An aspartate on a strand is the most distinctive residue of this site: an acid that shares one of the binder's methionines with greasy neighbors, and that an arginine of the binder also reaches. The target is the endoribonuclease YbeY from Candidatus Tectomicrobia, one of a bacterial family linked to ribosomal RNA maturation. The binder is an 85-residue minibinder built from three helices. Structures and outcomes alike are computed: each verdict reflects how good the interface is predicted to be, and no experiment stands behind it.

Target sequence: MTMAIAVQNRQRMVRINTPHVKRQLLRVMTYLGCQDQELSVVFADDRLLHDLNRTYRDKDRPTNVLAFPQEPIDTAGPTAGLLGDVVVSLLTAEREAQTLEQPLETRVVYLLIHGLLHLLGYDHEQSDAARQRMEALEQELLAYLTA

Starting binder sequence: MEEIALDTEEEHKAIVREEFAEDVDERGLSESRKSAALFMSFISLKRYVRKVKKEKGSETVTEEELEEILELVRKQMERRLRKNQ

Co-folded model of the target and the binder:
């Protein structure tokens, strides 16, 4: 059995049902047709996300999720089929979940979907049309998970 | 002979520091940015080592496999840092 989603937990402040999150994200990847590819997920704290955002995006501000594409996507060797990494601050996700009055796992799955779509080439910063298209797909995927 | 276990986080961190710290230091990054770059290299090393072990059905990698893994990590690190210049 090949694991499509590898998780590395780099924080100890927030507890999360990782098996549930992985199952939901695998359903999303199957829906999108990328279940044969690998996704790396990192659960982190706010400081790590801030440092990554500053280092790789040149933005000195907090963020909740970052995506790092594997470029190029290889067909052989240890990186074969790897889409890239999605890094989520569980501390920020928990605060957002509380504000939105939703479960933590629901918020984290949304953030991972957002990062996954970036790895797949969606870009919400190019235009309003691109943003709306990405948001509509995010909502479609969330609705699929709750059906 | 020439099989490497690479079982602990400390072993992976030591390799990352040995292989990449001077290159990262020479780029003029702040300490927090250096740490972020080394962190992403560490995450990649762990994943690639695990995948190689799984594919060969072994708890070890060879020195040659490790060198190949390190070259992949180096190329990715360089691409990510160059993209922000």
């Amino acid at each position: 059995m090949t694991m499509a989603i590898a998780v590395q937990n780099r924080q100890r402040m927030v507890r999360i049902n990782t098996p549930h999150v992985k199952r939901q994200l695998l359903r999303v990847m199957t829906y999108l047709g990328c279940q044969d590819q690998e996704l790396s997920v990192v659960f982190a704290d706010d400081r790590l996300l801030h440092d990554l955002n500053r280092t790789y995006r040149d933005k000195d501000r907090p963020t909740n999720v970052l995506a790092f594409p594997q470029e190029p996507i290889d067909t052989a060797g240890p990186t074969a089929g790897l889409l890239g990494d999605v890094v989520v601050s569980l501390l920020t996700a928990e605060r957002e979940a509380q504000t939105l009055e939703q479960p933590l796992e629901t918020r984290v799955v949304y953030l991972l979907i957002h990062g996954l779509l970036h790895l797949l080439g969606y870009d919400h910063e190019q235009s309003d049309a691109a943003r709306q298209r990405m948001e509509a797909l995010e909502q479609e995927l969330l609705a699929y998970l709750t059906a | 002979m020439e099989e490497i276990a690479l079982d602990t986080e400390e072993e992976h961190k030591a390799i990352v520091r040995e292989e990449f710290a001077e290159d990262v230091d020479e780029r003029g990054l702040s300490e927090s940015r250096k740490s972020a770059a080394l962190f992403m290299s560490f995450i990649s090393l762990k994943r690639y080592v695990r995948k190689v072990k799984k594919e060969k059905g072994s708890e070890t990698v060879t020195e040659e496999e490790l060198e190949e893994i390190l070259e992949l990590v180096r190329k990715q690190m360089e691409r990510r840092l160059r993209k922000n210049q």

That aspartate is the target's Asp85. Close by are the target's Leu52, Tyr56 and Phe68. Elsewhere the site offers two positive residues, Arg10 and Arg54, a negative one, Glu38, and a loop around Pro78. The binder's second helix covers most of this, and its third helix reaches Tyr56 and the stretch near Glu71. Each step makes one or two swaps in the current lead, which at first is the starting design. Swaps are carried forward only when predicted binding improves.

## Step 1: R80V + N84Q

Both residues sit on the binder's third helix. Arg80 packs on the target's Tyr56 and forms a salt bridge with Asp85. Asn84 also packs on Tyr56 and hydrogen-bonds to its backbone.

Predicted binding of this binder to the target, given R80V + N84Q, drops. The starting design stays the current lead. Val80 now packs on Phe68 alone, while Gln84 packs on Thr55 and Tyr56 and hydrogen-bonds to the backbones of Thr55 and Arg57. Valine has no charge to pair with Asp85, which probably hurts, though the two swaps can't be separated.

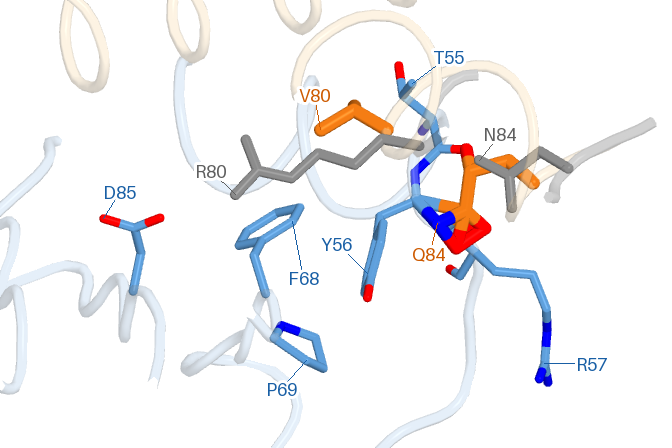
Close-up of R80V + N84Q, with old side chains gray, new ones orange, and the target's Thr55, Tyr56, Arg57, Phe68, Pro69 and Asp85 blue. The close-ups each come from a single predicted structure, whose polar contacts are dashed; the text follows the consensus of the predictions, so the two can differ.

## Step 2: R33N + I43W

Both are on the second helix. Arg33 packs on the target's Arg54 and Thr55, hydrogen-bonds to the backbone of Arg54 and pairs with Asp58, but its charge also sits close to that of Arg54. Ile43 packs on Gln8, Arg10 and Val42, and its backbone hydrogen-bonds to Gln8.

Change: R33N + I43W. Predicted effect on the binder's hold on the target: looser. Neither swap is kept. Asn33 still packs on Arg54 and Thr55 and hydrogen-bonds to both. Trp43 packs only on Gln8, with hydrogen bonds to Ser40 and Asp85. The bulky tryptophan may suit Ile43's place poorly, but this pair alone can't show it.

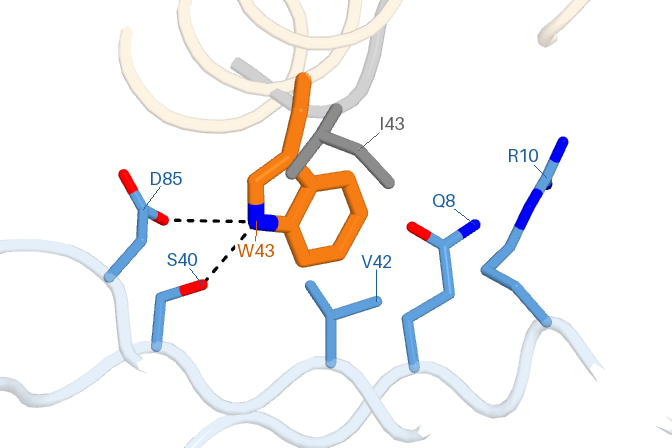
Close-up of I43W with the target's Gln8, Arg10, Ser40, Val42 and Asp85.

## Step 3: I43Y

The same isoleucine, with the same contacts to Gln8, Arg10 and Val42, is now swapped on its own.

The predicted effect of I43Y on binding, judged against the current lead, is a reduction. Ile43 stays. Tyr43 packs on the target's Gln8 and Arg10 and hydrogen-bonds to Arg10, but it no longer packs on Val42. Trp43 lost that contact too, so a likely reading is that a large aromatic ring is a poorer partner for Val42 than a compact aliphatic side chain.

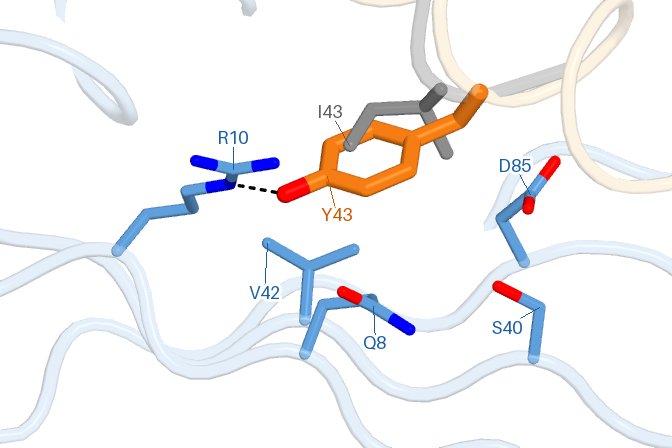
Close-up of I43Y with the target's Gln8, Arg10, Ser40, Val42 and Asp85.

## Step 4: K51Y

Lys51, on the second helix, forms a salt bridge with the target's Glu38, packs on Pro78 and hydrogen-bonds to the backbones of Pro78 and Ala80.

What the K51Y variant is predicted to do to binding, relative to the current lead, is reduce it. The lysine stays. Tyr51 keeps the packing on Pro78 and nothing else. An aromatic ring sits well against a proline, but tyrosine has no positive charge for Glu38, and that is the probable cost.

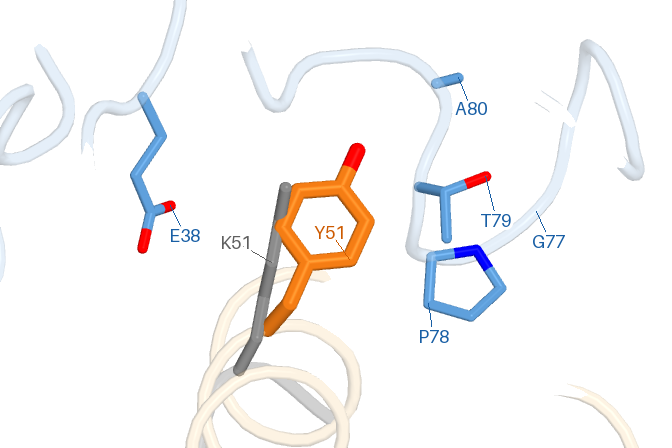
Close-up of K51Y with the target's Glu38, Gly77, Pro78, Thr79 and Ala80.

## Step 5: M40S + N84W

Met40, on the second helix, packs on the target's Leu52, Tyr56, Phe68 and Asp85. Asn84, on the third, packs on Tyr56 and hydrogen-bonds to its backbone.

Scored M40S + N84W. Predicted verdict: a large loss. The current lead is unchanged. The model can't place the altered binder reliably, so there are no new contacts to read. Serine is small and polar where methionine was long and greasy, which may explain part of the fall. The share due to N84W is unknown.

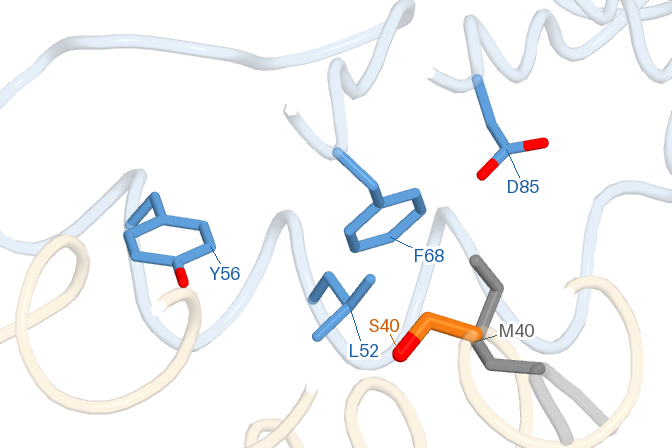
Close-up of M40S with the target's Leu52, Tyr56, Phe68 and Asp85.

## Step 6: M40K + R79Y

Met40 is swapped again, losing the same four partners. Arg79, on the third helix, packs on the target's Glu71 and hydrogen-bonds to its backbone.

Predicted binding of this binder to the target, given M40K + R79Y, drops sharply. Met40 and Arg79 both stay. Once more the modelled placement is too uncertain to yield contacts. Lysine is about as long as methionine but charged, and a charge is likely to be unwelcome among Leu52, Tyr56 and Phe68, even with Asp85 nearby. The pairing leaves the blame undivided.

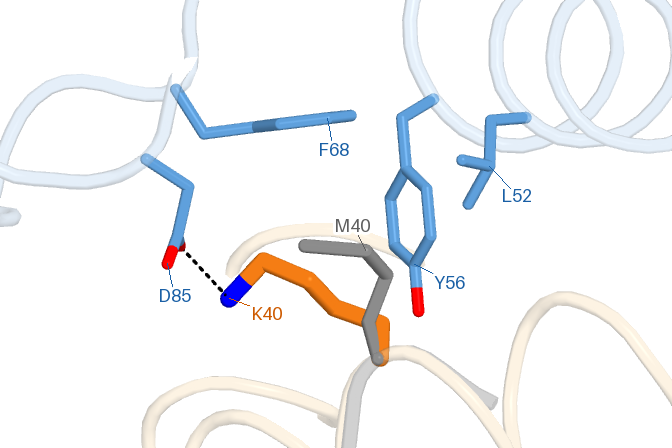
Close-up of M40K with the target's Leu52, Tyr56, Phe68 and Asp85.

## Step 7: R47F + R80S

Arg47, on the second helix, packs on the target's Glu38, Ser40 and Leu82. Arg80, on the third, packs on Tyr56 and pairs with Asp85.

Change: R47F + R80S. Predicted effect on the binder's hold on the target: looser. Both arginines remain in the current lead. Phe47 packs on Glu38, Leu39, Ser40 and Leu82, so it gains a contact, while Ser80 keeps only Tyr56. As in the first step, Asp85 loses its charged partner at position 80, a plausible cause that this pair doesn't isolate.

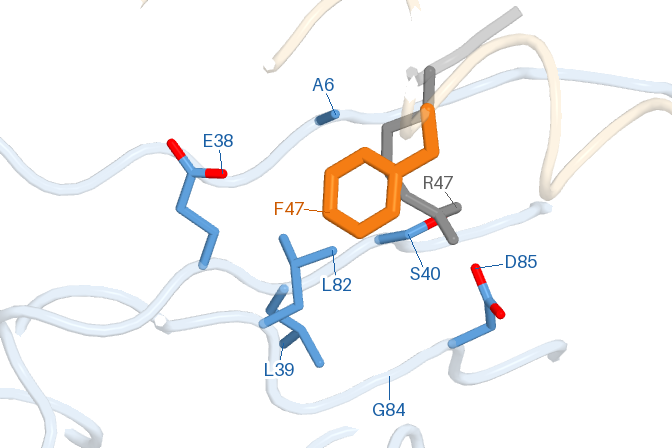
Close-up of R47F with the target's Ala6, Glu38, Leu39, Ser40, Leu82, Gly84 and Asp85.

## Step 8: F39Y + F42W

Both phenylalanines are on the second helix. Phe39 packs on the target's Arg10, Val42 and Leu48, and Phe42 packs on Arg10.

The predicted effect of F39Y + F42W on binding, judged against the current lead, is a reduction. The phenylalanines stay. Tyr39 hydrogen-bonds to Arg10 and packs on Leu48, but gives up Val42. Trp42 still packs on Arg10. Tyrosine's added polarity may be out of place beside Val42 and Leu48, though F42W could also contribute.

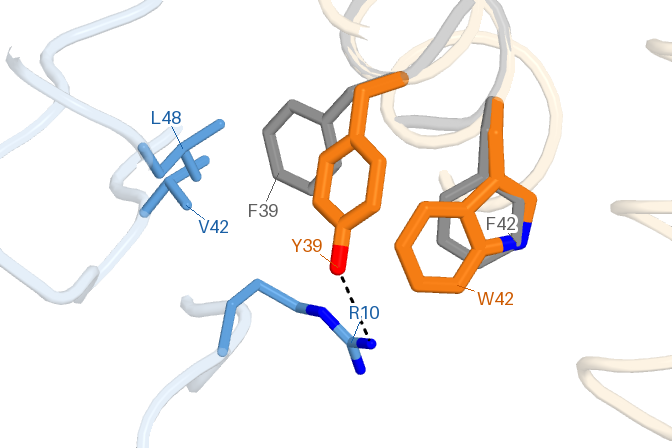
Close-up of F39Y + F42W with the target's Arg10, Val42 and Leu48.

## Step 9: R33Q

Arg33 returns, this time alone. It packs on the target's Arg54 and Thr55, hydrogen-bonds to the backbone of Arg54 and pairs with Asp58, with its charge close to that of Arg54.

What the R33Q variant is predicted to do to binding, relative to the current lead, is improve it. R33Q is carried forward. Gln33 packs on Thr55 and loses the salt bridge, so the contact list at this position actually shrinks. The likely gain is relief: glutamine is neutral and doesn't repel Arg54. Asn33 was neutral too, but it came with I43W.

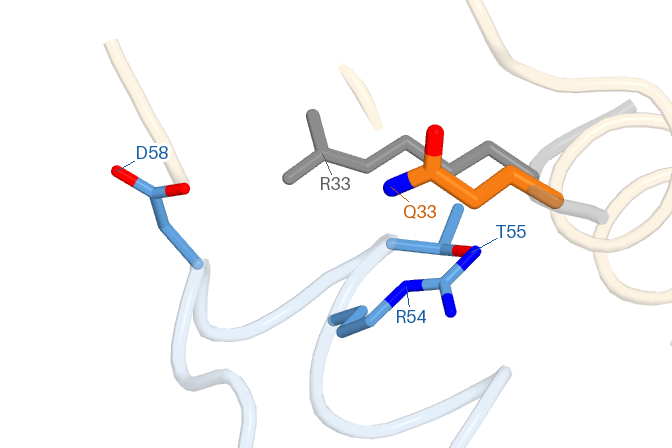
Close-up of R33Q with the target's Arg54, Thr55 and Asp58.

## Step 10: E9N + Y48W

Glu9, on the first helix, forms a salt bridge with the target's Arg10. Tyr48, on the second, packs on Pro78 and Thr79 and hydrogen-bonds to Gln70.

Scored E9N + Y48W. Predicted verdict: neutral. The current lead keeps Glu9 and Tyr48. Asn9 has only a marginal contact with Arg10, and Trp48 keeps its packing on Pro78 and Thr79 without the hydrogen bond. Tryptophan is aromatic like tyrosine, which may be why the packing survives. The contacts don't explain how the lost salt bridge is offset.

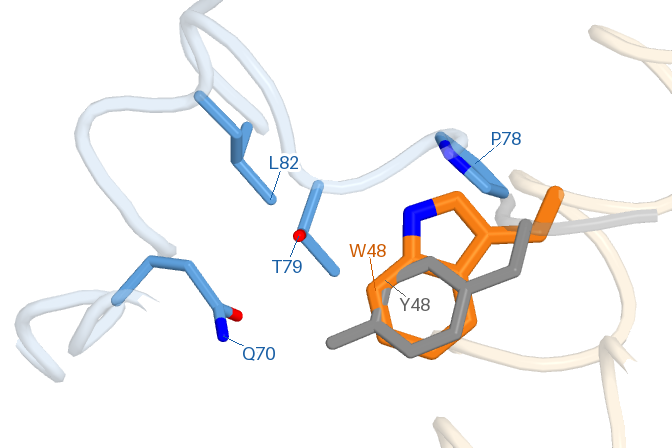
Close-up of Y48W with the target's Gln70, Pro78, Thr79 and Leu82.

## Step 11: R79L

Arg79, on the third helix, packs on the target's Glu71 and hydrogen-bonds to its backbone.

Predicted binding of this binder to the target, given R79L, stays level. Arg79 stays in the current lead. Leu79 still packs on Glu71 but can't form the hydrogen bond. That bond probably adds little here, since losing it changes so little.

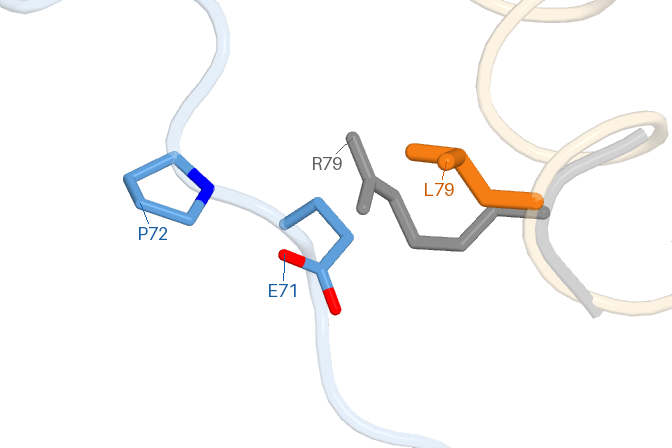
Close-up of R79L with the target's Glu71 and Pro72.

## Step 12: K51Q + K54E

In the current lead, Lys51 pairs with the target's Glu38, packs on Pro78 and hydrogen-bonds to the backbone of Ala80. Lys54, further along the second helix, only grazes Met3.

Change: K51Q + K54E. Predicted effect on the binder's hold on the target: looser. Both lysines stay. Gln51 hydrogen-bonds to Glu38 and packs on Leu82, and Glu54 grazes Thr2. Glutamine is neutral, so the salt bridge to Glu38 is gone, as it was with K51Y. That is the likelier cause, but K54E isn't ruled out.

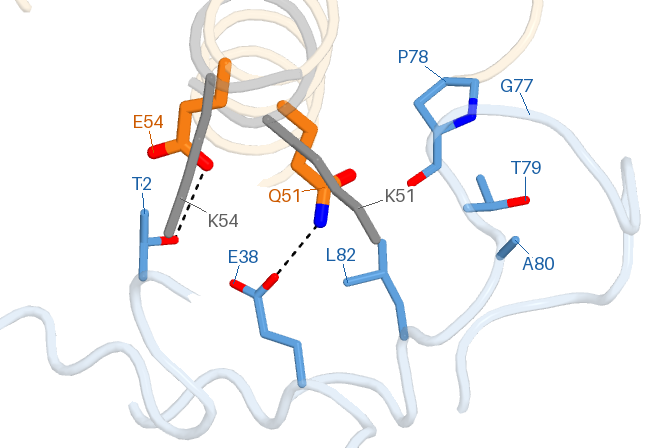
Close-up of K51Q + K54E with the target's Thr2, Glu38, Gly77, Pro78, Thr79, Ala80 and Leu82.

## Step 13: F39N

Phe39 is swapped alone, from its packing on the target's Arg10, Val42 and Leu48.

The predicted effect of F39N on binding, judged against the current lead, is a reduction. Phe39 stays. Asn39 hydrogen-bonds to Arg10 and packs on Leu48, but not on Val42, the same pattern as Tyr39. It seems that a polar group's bond to Arg10 doesn't repay the greasy contact lost.

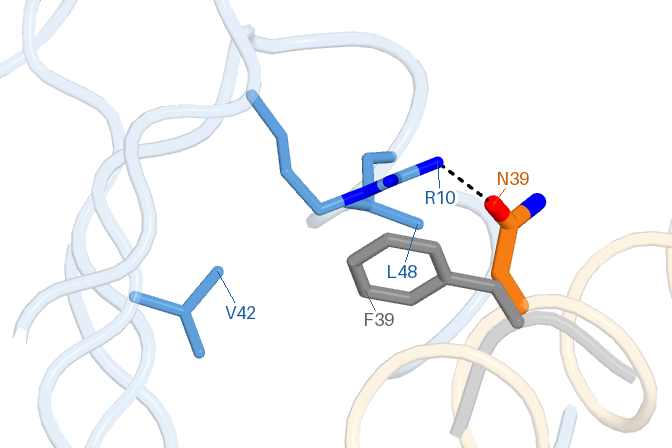
Close-up of F39N with the target's Arg10, Val42 and Leu48.

## Step 14: M40Q + Y48F

Met40 packs on the target's Leu52, Tyr56, Phe68 and Asp85. Tyr48 packs on Pro78 and Thr79 and hydrogen-bonds to Gln70.

What the M40Q + Y48F variant is predicted to do to binding, relative to the current lead, is reduce it by a wide margin. Met40 and Tyr48 stay. Gln40 touches only Tyr56, by packing and a hydrogen bond, while Phe48 keeps Pro78 and Thr79. Glutamine is close to methionine in size, so its polarity is the probable fault, although Y48F came along.

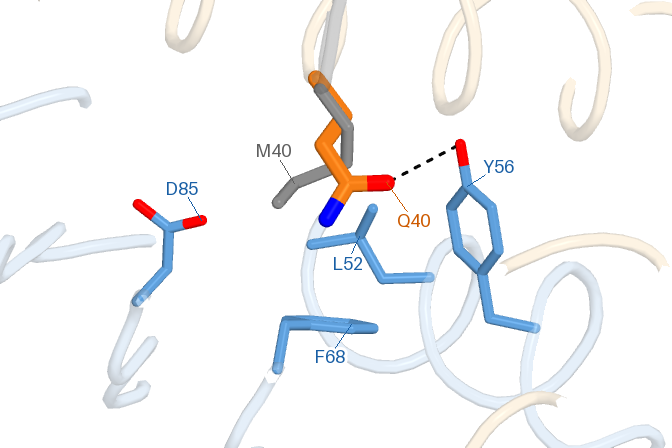
Close-up of M40Q with the target's Leu52, Tyr56, Phe68 and Asp85.

## Step 15: Q76E

Gln76, on the third helix, hydrogen-bonds to the target's Gln70 and to the backbone of Pro69.

Scored Q76E. Predicted verdict: neutral. Gln76 stays in the current lead. Glu76 has just a slight contact with Gln70, so both hydrogen bonds vanish at no visible cost. They were probably worth little.

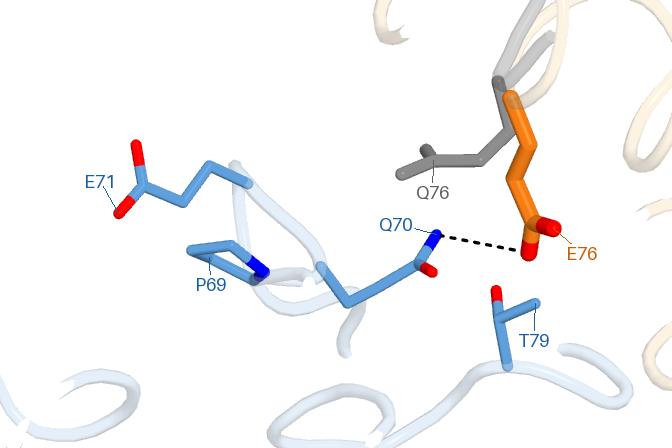
Close-up of Q76E with the target's Pro69, Gln70, Glu71 and Thr79.

## Step 16: R47K + K51R

In the current lead, Arg47 packs on the target's Ser40 and Leu82, hydrogen-bonds to Ser40 and pairs with Asp85. Lys51 pairs with Glu38, packs on Pro78 and hydrogen-bonds to the backbone of Ala80.

Predicted binding of this binder to the target, given R47K + K51R, rises. Both swaps are carried forward. Lys47 keeps Leu82 and the salt bridge to Asp85. Arg51 keeps its pairing with Glu38, packs on Glu38 and Pro78, and hydrogen-bonds to the backbones of Pro78 and Ala80. Both positions stay positive opposite acids, which probably helps, but the credit is shared.

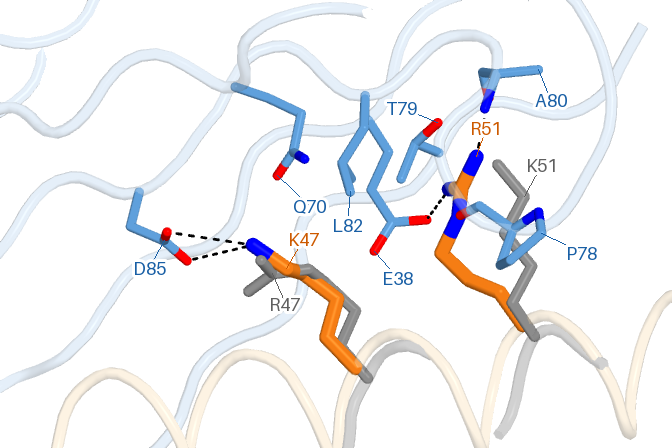
Close-up of R47K + K51R with the target's Glu38, Gln70, Pro78, Thr79, Ala80, Leu82 and Asp85.

## Step 17: R51I + L81I

The new Arg51 holds the contacts just described, to the target's Glu38, Pro78 and Ala80. Leu81, on the third helix, packs on Tyr56.

Change: R51I + L81I. Predicted effect on the binder's hold on the target: much looser. Arg51 and Leu81 stay. Ile51 packs on Pro78 and Leu82, and Ile81 has only a faint contact with Tyr56. Isoleucine can't pair with Glu38, in line with the other uncharged swaps at 51, but L81I may add to the damage.

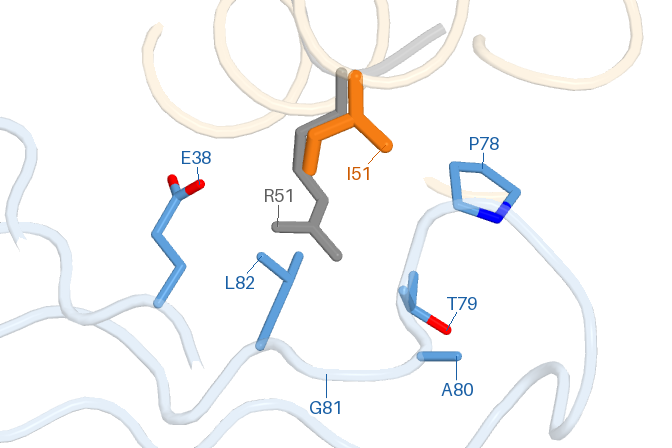
Close-up of R51I with the target's Glu38, Pro78, Thr79, Ala80, Gly81 and Leu82.

## Step 18: L29F + S44Q

Leu29 lies in the loop before the second helix, and Ser44 on that helix. Neither has a steady contact with the target.

The predicted effect of L29F + S44Q on binding, judged against the current lead, is an improvement. Both swaps are carried forward. Phe29 packs on Thr55, and Gln44 hydrogen-bonds to Asp85. Larger side chains now reach the target from two idle positions, a reasonable explanation that doesn't say which matters more.

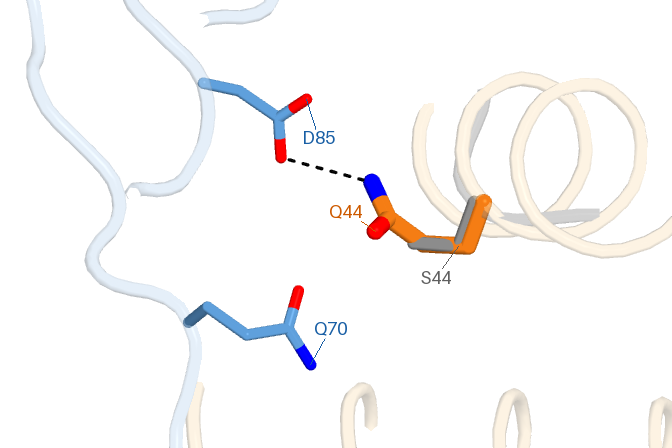
Close-up of S44Q with the target's Gln70 and Asp85.

## The overall best

The current lead is now the overall best: the starting design plus R33Q, R47K, K51R, L29F and S44Q. Its predicted binding is far better than the start's, and its interface is modelled with confidence.

Final binder sequence: MEEIALDTEEEHKAIVREEFAEDVDERGFSESQKSAALFMSFIQLKKYVRRVKKEKGSETVTEEELEEILELVRKQMERRLRKNQ

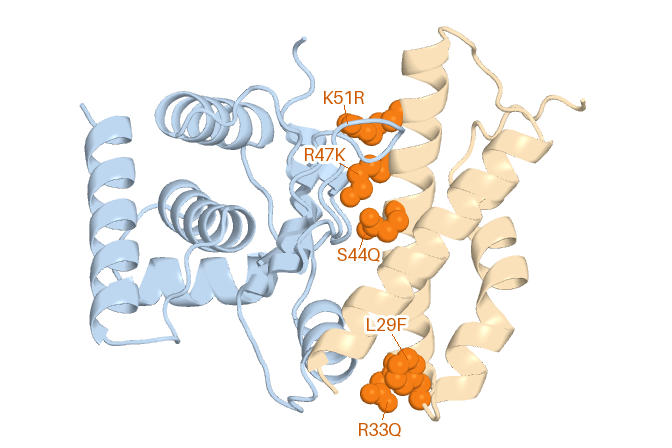
The whole final complex, target pale blue and binder pale orange, with the side chains that differ from the start as orange spheres.

## What this target wants from a binder

The predictions favor a greasy core on the second helix. Position 40 wants methionine against Leu52, Tyr56 and Phe68: serine, lysine and glutamine all came with large predicted losses, though always beside another swap. Position 39 wants phenylalanine, since asparagine alone weakened predicted binding. At 43, isoleucine did better than tyrosine alone.

Around that core, charge should match the target. Position 51 wants a positive side chain facing Glu38. Tyrosine alone cost predicted binding, and glutamine and isoleucine did so in pairs, while arginine arrived with a gain. Lysine at 47 and arginine at 80 suit Asp85, though neither was isolated. Near Arg54, position 33 favors neutral glutamine over arginine.

Phenylalanine at 29 and glutamine at 44 are favored as a pair. Positions 76 and 79 look tolerant, as single swaps there changed little. What to avoid is polarity or charge in the core, the loss of positive charge opposite Glu38 and probably Asp85, and added positive charge beside Arg54.